# Side-chain swaps in a minibinder against a HicB family protein

The binder covers a strand edge on its target, a HicB family protein from Bacteroidota, along with the neighboring sheet face, acidic loop and helix. It is a 63-residue minibinder that meets this surface mainly with one strand and one helix.

Target: MGHLHYKGYIGSVEYSEEDNSLYGETLGMKRNAITYEGTSISELEADFQEGVDCYLEYCETSGIEPEKAFGDSLSVVIPADIHRKVVLLAERKGVSVDVFVRESLAKRVTAEL

Starting binder: GRSPPIAYVYFRRSRDEEPKAVQLEARSRDSLRRKVRRAREKYKGDEVVISSDEEVREIIAEQ

This is the structural model for those sequences.
């Protein structure tokens, strides 16, 4: 199943047997969701783009900072022994833990996608 | 074209969860009804409708 992309937002593509149409909503947003639908891929994409534009306009006129899809931070709990090893490896490489983790994740994502 | 106003429906599953604002913007009454139905199927909890549009509030209340 493919995804829609517009202005940094990512949206799902799903099929409704009940409505015999396509629909979806934005991914990676915790506080908001933008919904859309269409009877063709072209209509679906148009509704998605309009939904994103309406959301951004609403934020601007309301003085609200738009929520980014998949924000810049991720919180995880890792075992203490892994945490220690990450710190030691970052020190050996001469980088901060943040840089070490970001580079490691970027490498793995690039290898897998 | 003219779009209906943005309607935000907040879903609160528990007192400790952040509510989620689901945008139900649509070009027709039937499209709005479908979006409301799908949102209610996916998001359970208390609803708080934020819309100045009487037609939007009426459609949401019908379901």
């Amino acid at each position: 199943m493919g995804h829609l992309h517009y202005k940094g937002y990512i949206g799902s593509v799903e099929y409704s047997e009940e409505d015999n149409s396509l629909y979806g909503e934005t991914l990676g947003m915790k506080r908001n969701a933008i919904t859309y639908e269409g009877t063709s891929i072209s209509e679906l994409e148009a509704d998605f783009q309009e939904g994103v534009d309406c959301y951004l306009e609403y934020c601007e006129t309301s003085g609200i900072e738009p929520e980014k899809a998949f924000g810049d931070s991720l919180s995880v709990v890792i075992p203490a022994d892994i945490h220690r090893k990450v710190v030691l490896l970052a020190e050996r490489k001469g980088v901060s833990v943040d840089v070490f983790v970001r580079e490691s994740l970027a490498k793995r994502v690039t290898a897998e996608l | 074209g003219r779009s209906p106003p943005i309607a935000y429906v907040y879903f609160r599953r528990s007192r400790d969860e952040e509510p989620k604002a689901v945008q139900l913007e649509a070009r027709s009454r039937d499209s709005l009804r479908r979006k409301v139905r799908r949102a209610r199927e996916k998001y359970k909890g208390d609803e708080v409708v934020i819309s100045s549009d009487e037609e939007v509030r009426e459609i949401i209340a019908e379901q």

All structures here are modeled, and all outcomes are computed rather than measured. Every swap is made in the binder, and each mutant is compared with the template, the best design so far.

1. The first mutant changes proline 19 to threonine and arginine 34 to leucine. The proline grazes target Arg31, while the arginine rests on target Asp19 and salt-bridges Glu37. The result is a predicted loss. Leucine keeps the packing, but binder positions 34 and 38 both lose their bridges to target Glu37, a plausible cause.

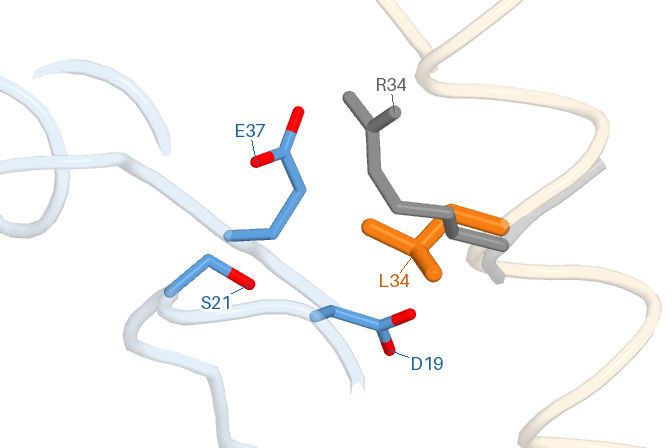
Arginine 34 to leucine near target Asp19, Ser21 and Glu37, with the old side chain gray, the new one orange and the target's residues blue. Each close-up shows one of several predicted models, with close polar atoms joined by dashes; the text goes by what most predictions agree on, which may be fewer bonds.

2. Swapping serine 3 to proline alters a loop residue that just brushes target Glu50. Predicted binding is unchanged, and the template stays. Proline makes no steady contact, suggesting that the serine contributes little.

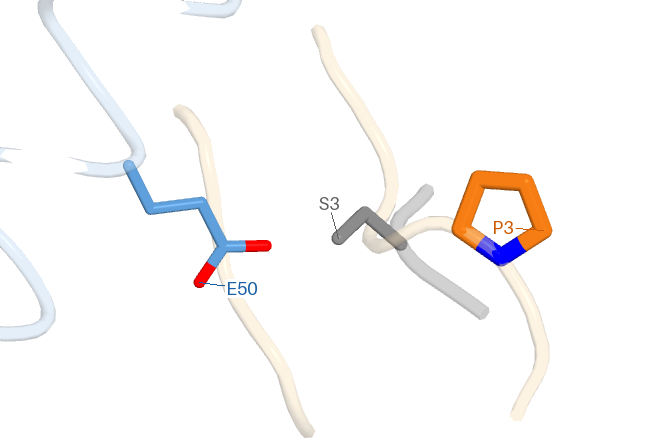
Serine 3 to proline near target Glu50.

3. Two helix swaps change lysine 35 to arginine and lysine 42 to glycine. The first lysine lies against target Tyr36 and Glu37 and bridges Asp47; the second bridges target Glu25. This mutant is far less likely to bind, by the model, which cannot place it reliably. Glycine removes a charge and may loosen the helix, though the bulkier arginine could also be responsible.

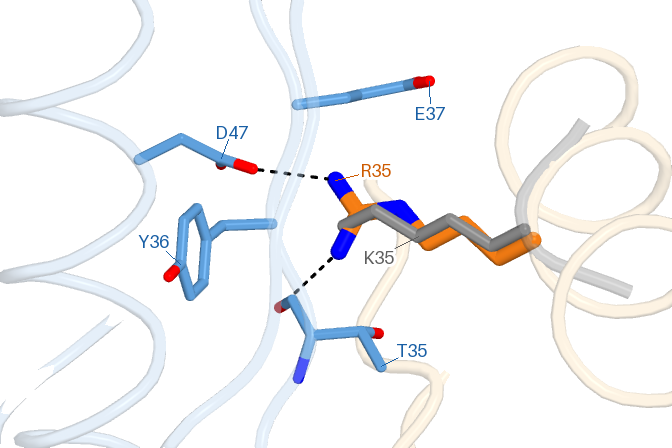
Lysine 35 to arginine near target Thr35, Tyr36, Glu37 and Asp47.

4. Changing valine 22 to asparagine replaces a strand residue that sits against target Ala33. The predicted loss is large, and no convincing complex emerges. Valine is nonpolar and favors strands, so asparagine may unsettle the segment that pairs with the target.

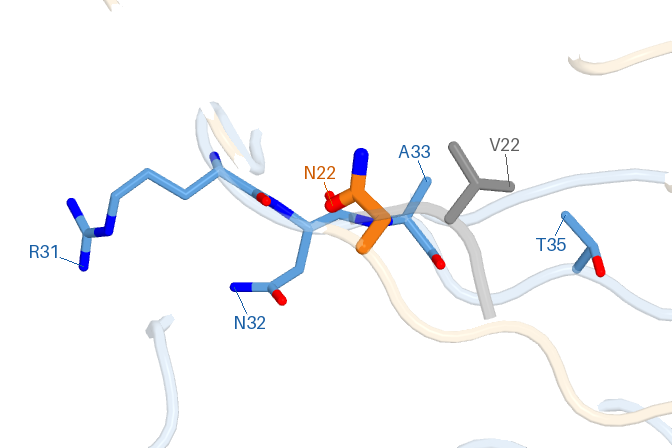
Valine 22 to asparagine, laid onto the template's pose, near target Arg31, Asn32, Ala33 and Thr35.

5. Next come arginine 38 to proline and lysine 42 to tyrosine. The arginine bridges target Asp19 and Glu37 and lies on Tyr23, while the lysine pairs with target Glu25. Predicted binding is much weaker, with the binder's placement uncertain. Two positive charges leave an acidic surface, and proline probably distorts the helix.

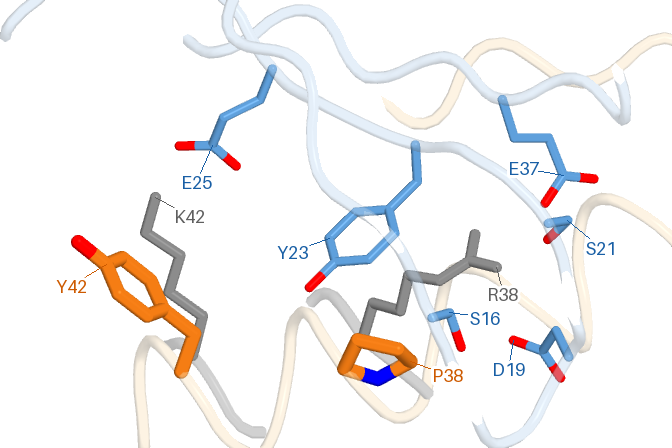
Arginine 38 to proline and lysine 42 to tyrosine, laid onto the template's pose, near target Asp19, Tyr23, Glu25 and Glu37.

6. This mutant combines tyrosine 8 to glutamate with valine 22 to phenylalanine, at positions touching target Tyr58 and Ala33, respectively. The pair is expected to hurt. Both contacts persist and phenylalanine also reaches target Thr35, but binder Ile6 and Gln23 lose contacts with the target helix. The swaps may shift how the sheet sits.

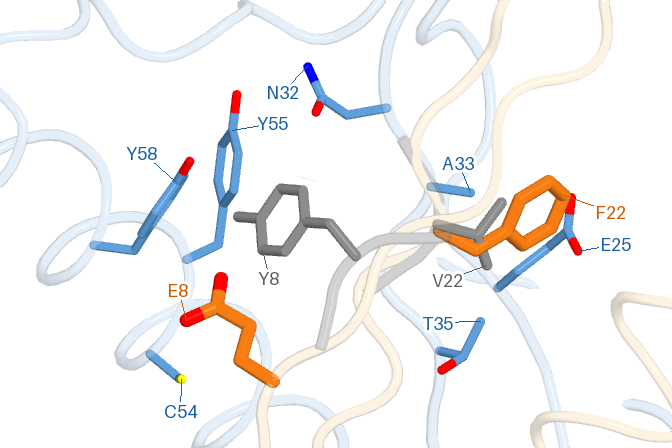
Valine 22 to phenylalanine and tyrosine 8 to glutamate near target Ala33, Thr35 and Tyr58.

7. Here the swaps are arginine 27 to phenylalanine and arginine 37 to histidine. The former arginine bridges target Glu50, the latter target Glu18 and Asp19. The combination is computed to be unfavorable. Phenylalanine leans on that Glu50 and histidine hardly reaches Glu18, so lost charge pairing is the likely cost.

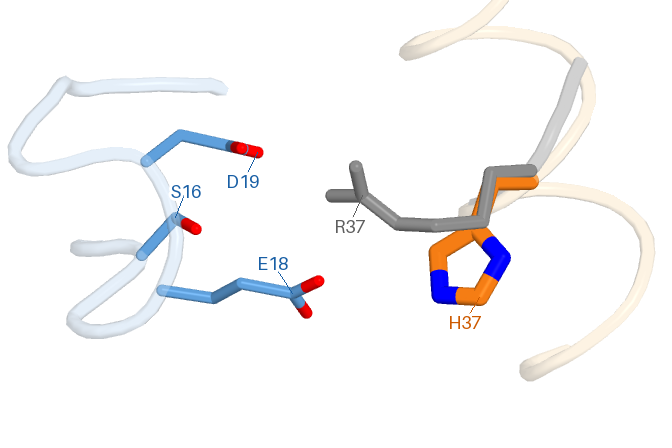
Arginine 37 to histidine near target Ser16, Glu18 and Asp19.

8. The swaps are serine 3 to proline, tyrosine 8 to phenylalanine, arginine 15 to proline and alanine 21 to glutamine. Ser3 skims target Glu50, Tyr8 meets target Tyr58, Arg15 has no steady partner, and the Ala21 backbone pairs with target Arg31 and Ala33. A predicted gain makes this the new template. Gln21 adds a hydrogen bond to target Asn32, and Phe8 keeps the ring contact. The added bond may help, as may loop stiffening by proline, but no swap can be credited alone.

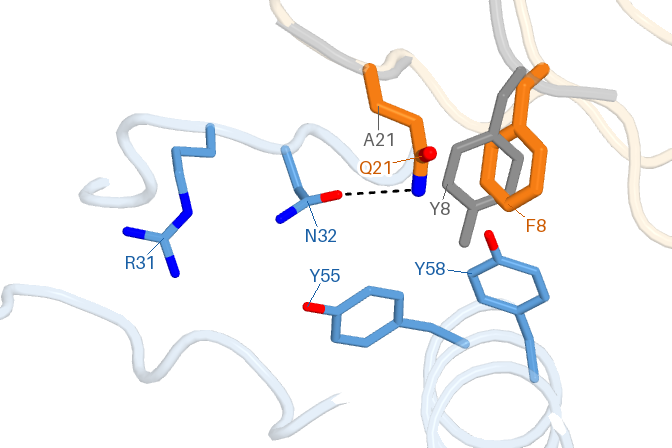
Alanine 21 to glutamine and tyrosine 8 to phenylalanine near target Arg31, Asn32, Tyr55 and Tyr58.

9. Swapping proline 5 to tyrosine changes a strand position with no steady target contact. Predicted binding is stronger, and the swap joins the template. Tyrosine finds no partner either, but binder Gln23 and Glu25 gain contacts with the target helix. The effect looks indirect, perhaps because tyrosine suits a strand better than proline does.

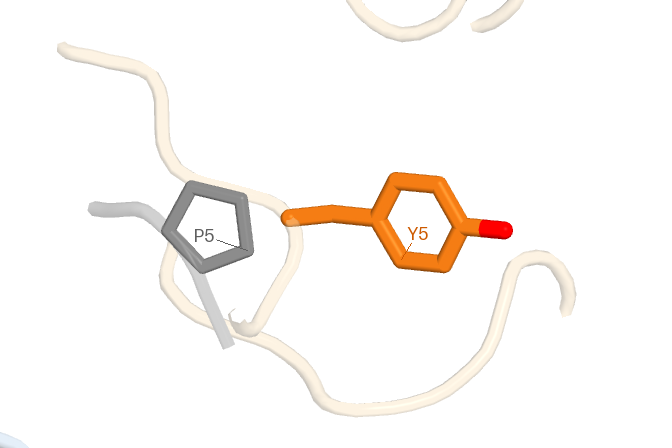
Proline 5 to tyrosine, with the old binder laid onto the new pose and no target residue close enough to draw.

10. Changing phenylalanine 8 to tyrosine restores a hydroxyl to the ring that meets target Tyr58. The model predicts no real difference, so Phe8 stays. The packing persists, and the hydroxyl appears dispensable.

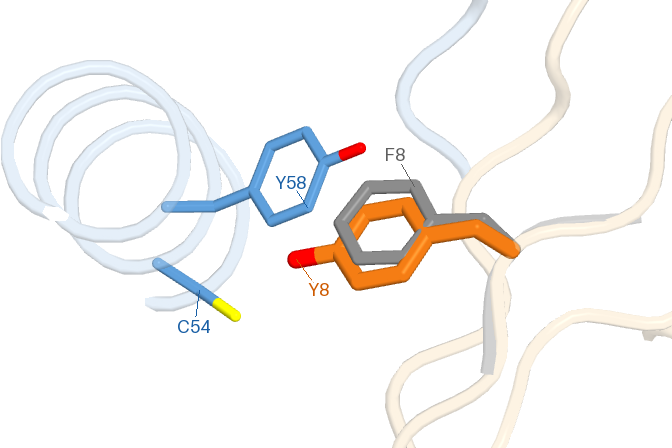
Phenylalanine 8 to tyrosine near target Cys54 and Tyr58.

11. This mutant changes glutamate 18 to methionine, glutamine 21 to tryptophan, serine 31 to asparagine and tyrosine 43 to leucine. The glutamate grazes target Lys30 and Arg31, and the other three hydrogen-bond to target Asn32, Glu37 and Glu25, in that order. Together they are expected to hurt badly. Methionine packs against target Arg31 and asparagine keeps its bond, but tryptophan and leucine lose the side-chain hydrogen bonds, which may explain part of the drop.

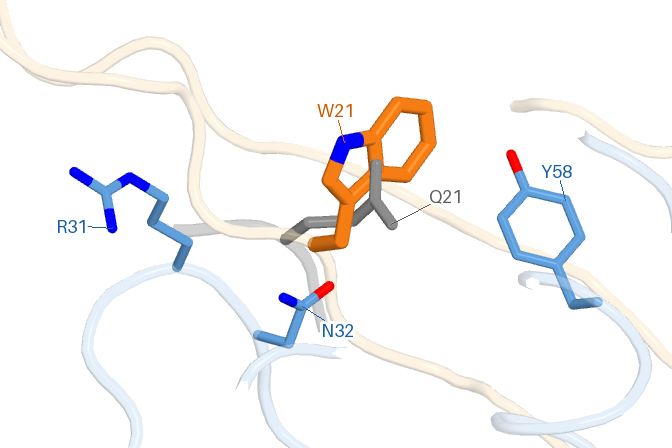
Glutamine 21 to tryptophan near target Arg31, Asn32 and Tyr58.

12. The next set is glutamine 21 to asparagine, glutamine 23 to glycine, glutamate 25 to lysine and arginine 38 to lysine. Gln21 bonds to target Asn32, and Gln23 reaches target Ile34 and the helix. The glutamate faces target Asp47 and Glu50, while the arginine bridges target Asp19 and Glu37. Predicted binding holds level, and the template stays. Asn21 keeps its bond, Gly23 retains only backbone bonds, and Lys38 bridges only target Asp19. Lys25 turns repulsion into salt bridges, possibly offsetting those losses.

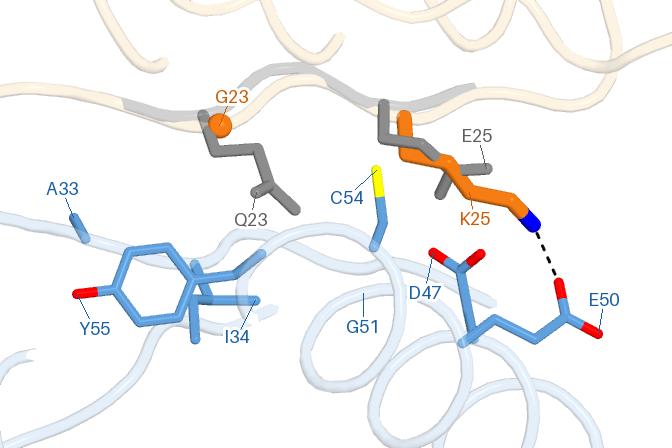
Glutamine 23 to glycine and glutamate 25 to lysine near target Ile34, Asp47, Glu50, Cys54 and Tyr55.

13. Swapping proline 19 to valine alters a loop that lightly touches target Lys30 and Arg31. The mutant is less likely to bind, by the model. Valine still grazes target Arg31, and the contacts explain little. Proline may hold the loop in shape, in which case the threonine in mutant 1 could also have contributed to that predicted loss.

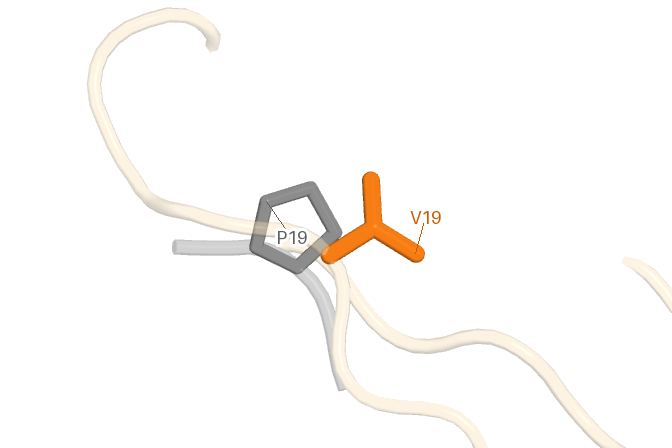
Proline 19 to valine, with no target residue close enough to draw.

14. This mutant carries proline 4 to valine, glutamate 18 to lysine, arginine 34 to tyrosine and lysine 42 to leucine. The first two positions skim target Glu50 and the Lys30–Arg31 loop; the others bridge target Glu37 and Glu25. A large predicted loss follows. Val4 and Lys18 have no steady partners, and Tyr34 bonds to target Ser21, but both bridges disappear. Removing positive charge from the helix again seems costly.

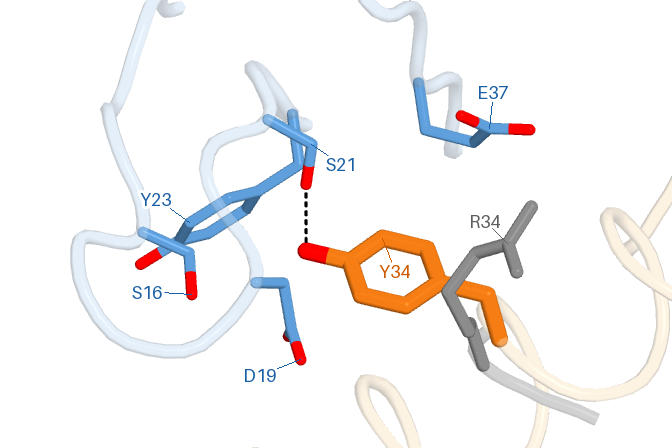
Arginine 34 to tyrosine near target Asp19, Ser21 and Glu37.

15. The swaps arginine 37 to alanine and arginine 38 to tyrosine replace neighbors that together bridge target Glu18, Asp19 and Glu37. They are computed to be strongly unfavorable. Alanine loses touch, while tyrosine lies on target Tyr23 and Thr35 and bonds to Glu25. These contacts apparently cannot replace the salt bridges.

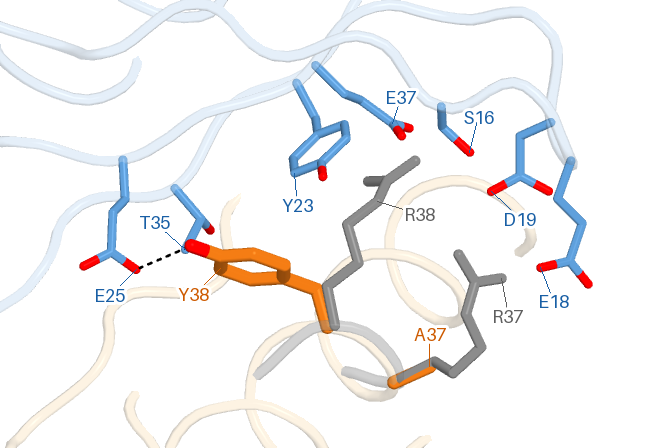
Arginine 38 to tyrosine and arginine 37 to alanine near target Glu18, Asp19, Tyr23, Glu25 and Glu37.

16. Here the changes are phenylalanine 8 to methionine, arginine 27 to serine, serine 31 to alanine and arginine 37 to lysine. In order, the old residues meet target Tyr58, Glu50, Glu37 and the Glu18–Asp19 pair. Predicted binding is weaker. Methionine keeps its packing, but Ser27 loses the bridge, Ala31 loses the hydrogen bond, and Lys37 bridges only target Glu18. These polar losses probably add up.

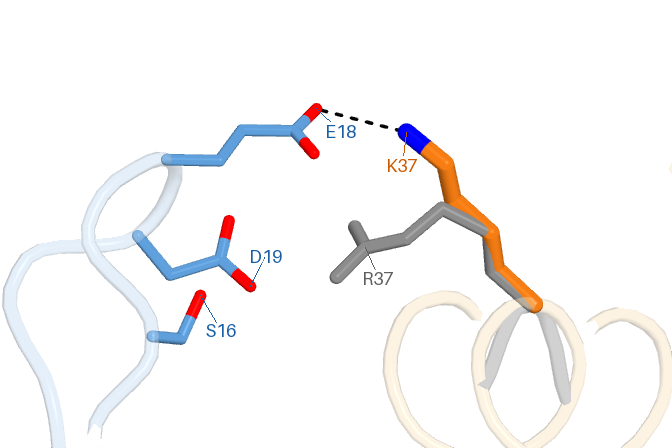
Arginine 37 to lysine near target Ser16, Glu18 and Asp19.

17. Two side chains shorten with glutamate 18 to aspartate and glutamate 25 to aspartate. The first glutamate grazes target Lys30 and Arg31; the second rests on target Glu50 and Cys54, close to Asp47. The pair is expected to help and becomes the template. Asp18 has no steady contact, and Asp25 loses the packing while staying near both acids. The contacts offer no clear explanation.

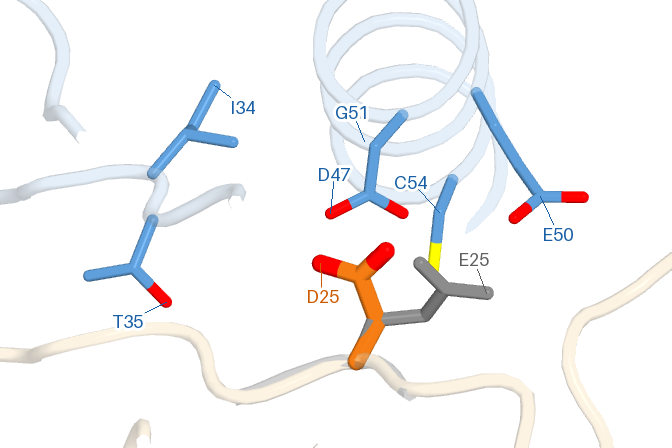
Glutamate 25 to aspartate near target Asp47, Glu50 and Cys54.

The best design overall is mutant 17, which carries the swaps from mutants 8 and 9 as well. Its modeled interface is confident, and its predicted binding is far stronger than that of the starting binder.

Final binder: GRPPYIAFVYFRRSPDEDPKQVQLDARSRDSLRRKVRRAREKYKGDEVVISSDEEVREIIAEQ

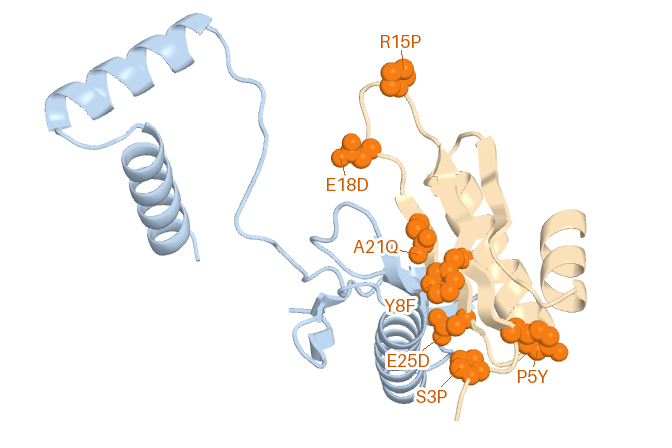
The final complex, with the target pale blue, the binder pale orange and side chains that differ from the start as orange spheres.

Against this target, the predictions favor a binder strand whose backbone at positions 21 and 23 pairs with target Arg31, Ala33 and Thr35. They favor an amide at binder position 21 for target Asn32, valine at 22, and an aromatic ring at 8 against target Tyr58. Tyr5 and Pro19 appear useful despite making little or no contact.

They also favor positive side chains facing the target's acids: binder Arg34, Arg37 and Arg38 at the Glu18, Asp19 and Glu37 patch, Lys35 at Asp47, Lys42 at Glu25, and Arg27 at Glu50. Binder Ser31 and Tyr43 add hydrogen bonds. This evidence comes from combined swaps, so it supports the pattern more than any single residue, and binder position 25 accepts either charge in the combinations tried. The models argue against trading these salt bridges for nonpolar packing, putting proline or glycine in the binding helix, or placing asparagine at position 22 of the pairing strand.